The target is a NusB/RsmB/TIM44 domain-containing protein from Holospora.

Target sequence: MNLPSSFCPSLKKKEFSSRSVARALSIQCVFMLDYPEHNMEMFLFPIVKSRTHALFCDNETYSLDVEFAQSIIFGVKEHKIALQDSIQTGLLKLRTLSLLEEVTKSILLCGAWELKYALQNPIAVILYEYVQWAKHFLPEEGGYGFVHGVLDNIRPLLRSEI

Starting binder sequence: GKKYVQLFYNQKKDEAFAKIYDEDGKLIETLPVKVYPDPKNPKDKILEFEFKGKTYKVRIDKKGRIYLEDGLPVPPTPRDKDGKFNLSTQIN

All structures described here are computed models of the complex, and all binding outcomes are predicted from them rather than measured.

## Mutant 1: Q6E and P75L

Per the model, binding after Q6E and P75L moves downward relative to the starting design, which remains the reference. Binder Q6, on strand 1, only grazes target A54, whereas the binder's loop residue P75 rests against target Q28, M32 and F43. The mutant cannot be placed reliably, so its contacts are unknown. Leucine may loosen a loop that proline holds in shape, but its effect cannot be separated from that of the new charge at position 6.

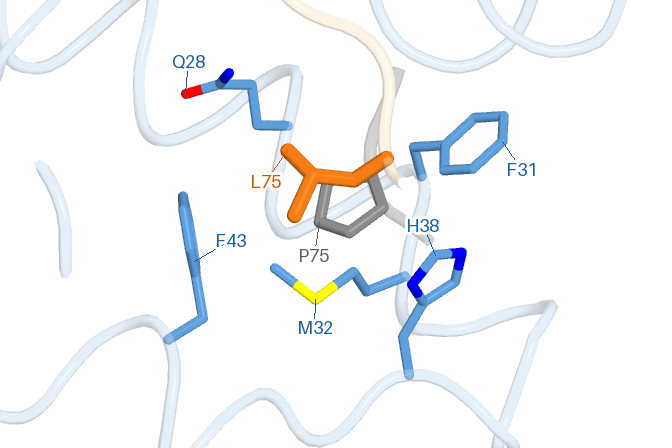
Binder substitution P75L near target Q28, F31, M32 and F43, with the old side chain in gray, the new one in orange and target residues in blue. In every panel, a dashed line is a polar contact in that particular model; the text goes by what most predictions agree on, which may be fewer bonds.

## Mutant 2: F8Y and K84F

In terms of predicted binding, F8Y with K84F is a large step backward from the reference. Binder F8, on strand 1, lies against target C57 and D58, and binder K84, on strand 8, brushes target F56. One substitution adds a hydroxyl to a packed ring, and the other exchanges a flexible cation for a bulky aromatic group. Either could disturb the fit, but the model yields no dependable complex to show which.

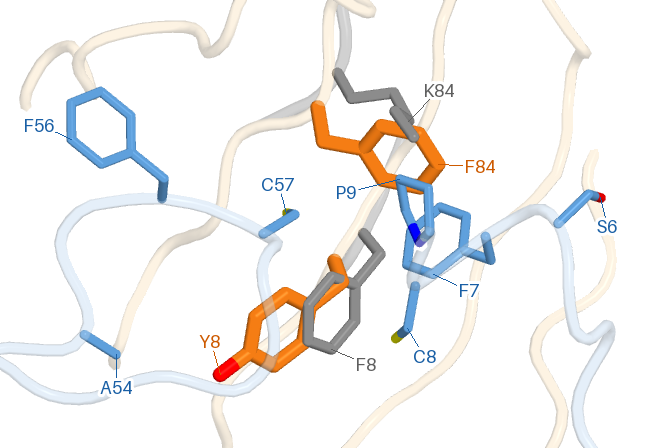
F8Y and K84F beside target F7, A54, F56 and C57.

## Mutant 3: Y4D and L72Y

Given Y4D and L72Y, the model expects diminished binding. Both binder positions are peripheral in the reference: Y4, on strand 1, just reaches target F45, and L72, in a loop, just reaches target N39. These faint contacts do not explain the decline, and the mutant's placement is uncertain.

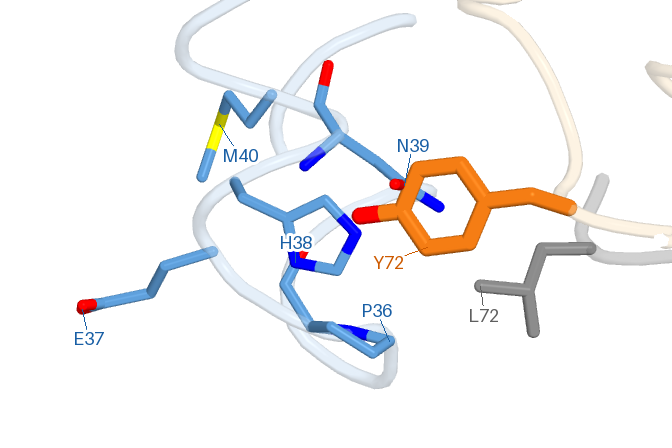
L72Y superimposed on the reference pose, near target E37, H38 and N39.

## Mutant 4: T77K and N86V

Predicted affinity after T77K and N86V stands far below that of the reference. The binder's loop residue T77 lightly contacts target Q28 and F137, while its N86, on strand 8, hydrogen-bonds to the backbone of target L55. A valine side chain cannot make that bond, and lysine brings length and charge close to an aromatic surface. Both are plausible costs, although no reliable mutant structure confirms either.

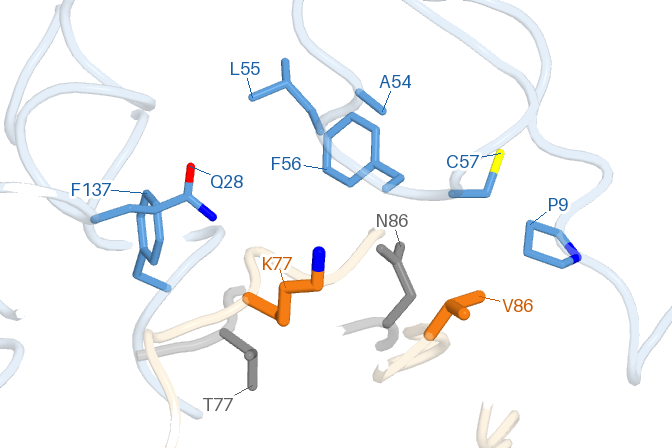
T77K and N86V with target Q28, L55, F56 and F137.

## Mutant 5: F8L and D80A

Compared with the reference, the F8L and D80A mutant is predicted to bind much more weakly. Binder F8 originally meets target C57 and D58, and the binder's loop residue D80 leans on target F56. The mutant has no well-defined binding mode. Both replacements are smaller, so lost packing is a reasonable inference, with the share of each unknown.

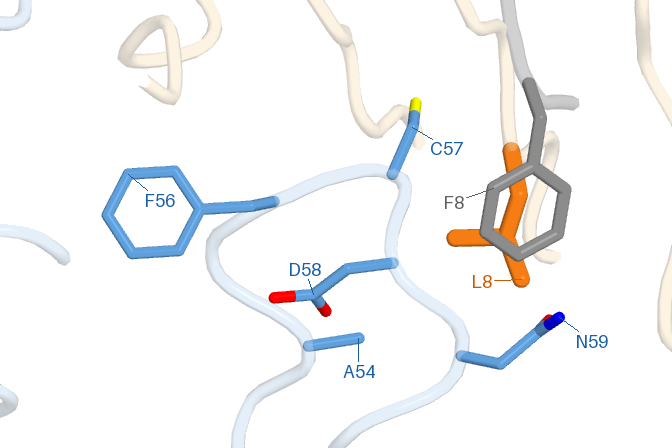
F8L next to target F56, C57 and D58.

## Mutant 6: N86D and Q90N

After N86D and Q90N, both on strand 8, modelled binding falls relative to the reference. Binder N86 bonds to the backbone of target L55, and binder Q90 makes marginal contact with target M42. Aspartate keeps the shape of asparagine but is charged and lacks its side-chain hydrogen-bond donor. Loss of the amide would fit both this result and mutant 4, but each carries a second substitution and neither gives a trustworthy complex.

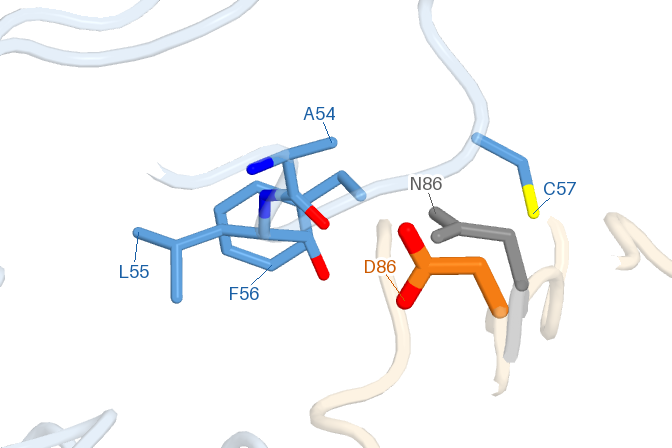
N86D alongside target A54, L55, F56 and C57.

## Mutant 7: P78K

For computed binding, P78K is a step back from the reference. This binder loop proline nestles among the rings of target F56, H136 and F137, and with lysine the model no longer settles on an orientation. The aromatic patch probably suits a compact, rigid, nonpolar residue better than a long, charged one.

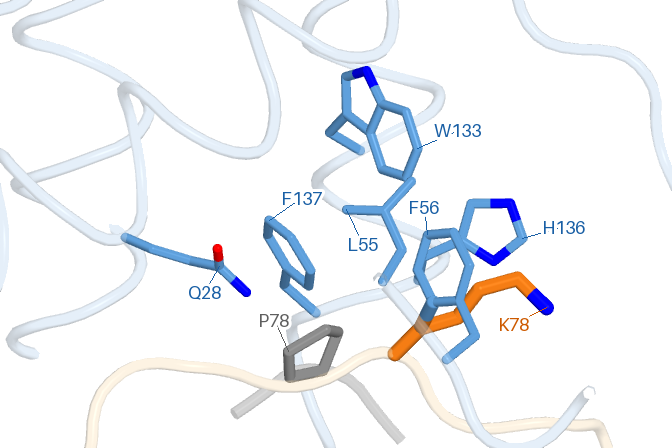
P78K among target F56, W133, H136 and F137.

## Mutant 8: F85Y

With F85Y, the model expects weaker binding than for the reference. Binder F85, on strand 8, only skims target F56, and the tyrosine's contacts cannot be assigned with confidence. The added hydroxyl may be hard to accommodate, but so slight a contact does not account for the result.

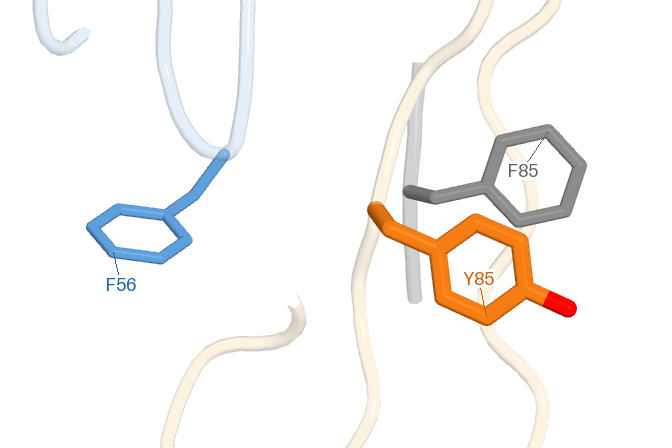
F85Y and target F56.

## Mutant 9: R79I

Computed affinity after R79I lies below that of the reference. The binder's loop residue R79 hydrogen-bonds to target H136 through its main chain, which isoleucine could in principle also do. A β-branched side chain may disfavor the required loop conformation, or the lost charge may matter. The mutant complex is too uncertain to distinguish these explanations.

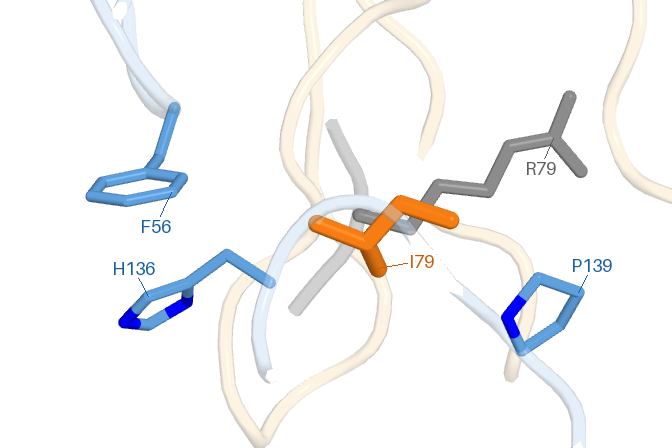
R79I near target F56, H136 and P139.

## Mutant 10: Y4N

Against the reference, Y4N gives far stronger predicted binding. Where the tyrosine on binder strand 1 grazes target F45, asparagine sits against target M42, and the binder shifts on the target. Binder K63 and R65 gain salt bridges to target E140, and binder L72 meets target E37. In exchange, binder R65 leaves target E102, and binder P75 leaves target Q28 and F43.

A smaller, neutral side chain may allow this repositioning. The similarly sized aspartate of mutant 3 differs in carrying a charge and in being paired with L72Y. Y4N is carried forward in the new reference.

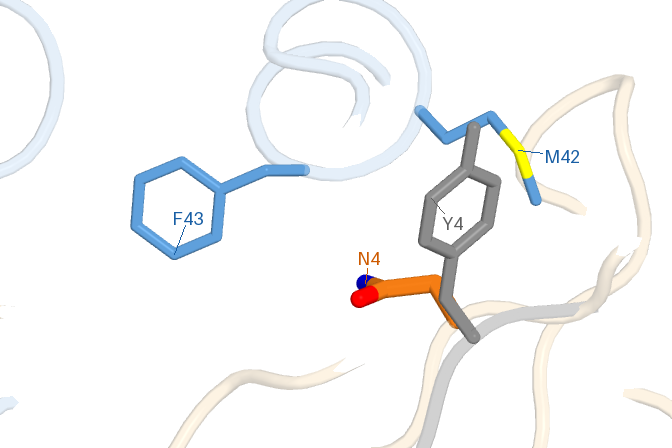
Y4N beside target M42 and F43, with the earlier binder superimposed on the mutant's pose.

## Mutant 11: G25Y

According to the model, binding after G25Y drops sharply from the reference. The binder's loop glycine scarcely reaches target F45, whereas tyrosine lies against both F45 and P46. Elsewhere, however, binder R65 loses its salt bridge to target E140, and binder L72 loses target E37 and H38. The added bulk may pull the binder out of register, or the loop may need the backbone freedom of glycine.

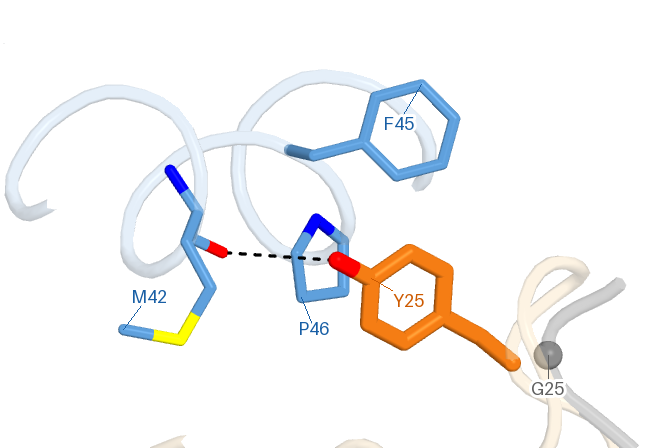
G25Y beside target M42, F45 and P46, with the earlier binder superimposed on the mutant's pose.

## Mutant 12: A16W

In predicted binding, A16W is a major setback relative to the reference. Binder A16, on strand 2, has no persistent target contact, and the mutant cannot be positioned with confidence, so contacts offer no explanation. One possibility is that the large indole disrupts the binder's own packing.

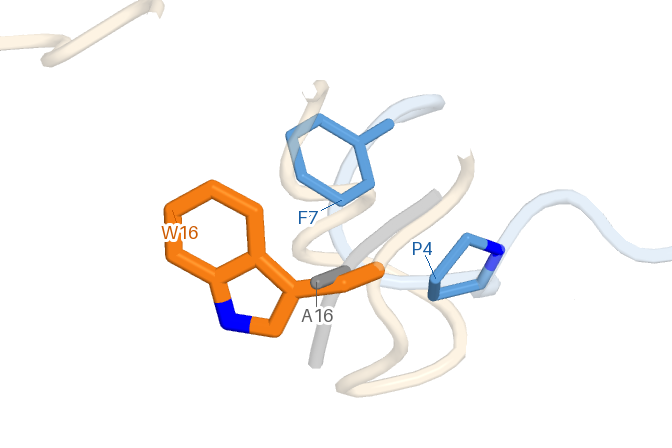
A16W superimposed on the reference pose, with target P4 and F7.

## Mutant 13: P76M and S88T

Given P76M and S88T, the model expects improved binding. The binder's loop residue P76 contacts target I27, Q28, F31, V103 and F137, and its backbone hydrogen-bonds to Q28, whereas methionine merely brushes Q28 and F137. On binder strand 8, serine and threonine at position 88 both rest on target F43.

The new contacts lie elsewhere: binder K2 meets target M42, binder N4 hydrogen-bonds to the M42 backbone, and binder L72 reaches target Y35. The salt bridges to target E140 disappear, as does the contact of binder P75 with target H38. The benefit may reflect an overall adjustment of the interface, and neither substitution can be credited alone. Both join Y4N in the new reference.

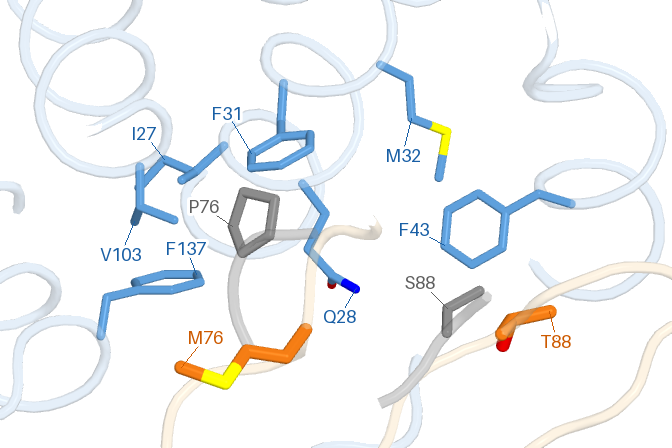
P76M and S88T with target Q28, F31, F43 and F137.

## Mutant 14: Y9F and P78F

Modelled affinity after Y9F and P78F stands far below that of the reference. Binder position 9, on strand 1, only skims target F7 with either ring. Binder P78 fits against target A24, L55, W133, H136 and F137, whereas phenylalanine keeps only L55 and H136 and adds F56.

Binder F17 gains target P4, and binder M76 and R79 gain target P139. However, binder P75 loses target Q28, binder D80 loses target F56, and binder R79 loses its hydrogen bond to the target F137 backbone. Together with P78K, this suggests that larger, less constrained residues fit the proline site poorly, although Y9F may contribute.

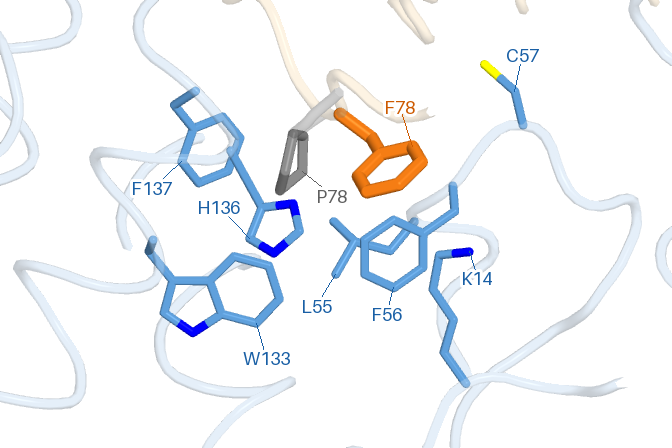
P78F among target L55, F56, W133, H136 and F137.

## Mutant 15: N4Y and L72I

Relative to the reference, N4Y with L72I gives much weaker predicted binding. Tyrosine at binder position 4 still touches target M42 but lacks the hydrogen bond to its backbone. The binder's loop residue L72 spans target Y35, E37 and H38, while isoleucine retains only E37. Binder F8, T77 and P78 also lose target F7, L55 and A24, respectively. The result agrees with the preference for asparagine in mutant 10, though the altered branching at position 72 may share responsibility.

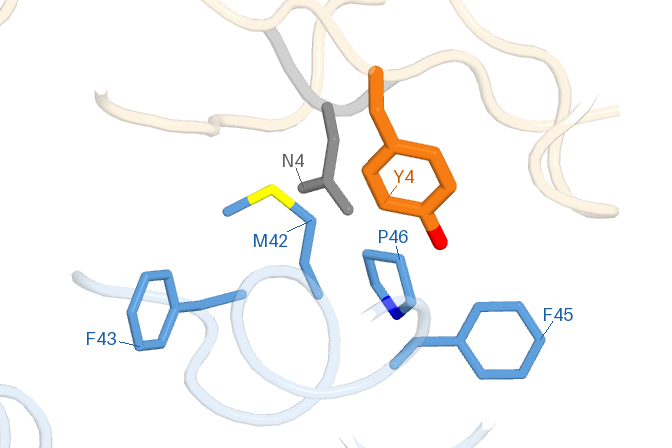
N4Y near target M42, F43, F45 and P46.

## Final design and interface preferences

The best design is mutant 13, which carries Y4N, P76M and S88T. Its interface is modelled with confidence, and it is predicted to bind far better than the starting design.

Final binder sequence: GKKNVQLFYNQKKDEAFAKIYDEDGKLIETLPVKVYPDPKNPKDKILEFEFKGKTYKVRIDKKGRIYLEDGLPVPMTPRDKDGKFNLTTQIN

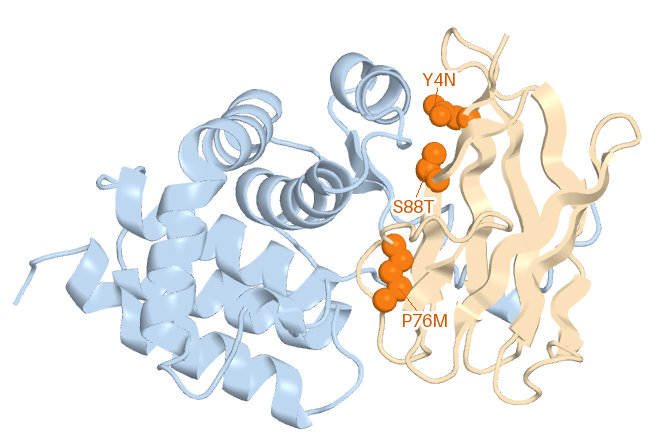
The final complex, with the target in pale blue, the binder in pale orange and the side chains that differ from the start as orange spheres.

The predictions favor a binder loop that lays compact nonpolar residues across the target's aromatic surface. Binder L72, P73, V74 and P75 together cover target Q28, F31, M32, Y35, E37 and H38. Binder P78 occupies the site around target W133, H136 and F137, and the backbone of binder R79 bonds to H136. Single substitutions support proline over lysine at position 78 and arginine over isoleucine at 79. Proline is dispensable at 76, at least when methionine there accompanies T88.

On the binder's strands, the predictions favor neutral amides that can reach the target backbone: N4 at target M42 and, on less direct evidence, N86 at target A54 and F56. Binder F8 and F17 supply aromatic packing around target F7 and D58, and binder T88 rests on target F43. Binder K19 and R65 form salt bridges with target D58 and E101, respectively, though neither is tested by substitution.

The predictions disfavor tyrosine at binder positions 4, 25 and 85 and tryptophan at 16. Replacements of F8, L72, P75 and N86 also fare poorly, but only paired substitutions test them. Overall, the models favor compact side chains and backbone hydrogen bonds over added bulk, which can gain a local contact while costing others across the interface.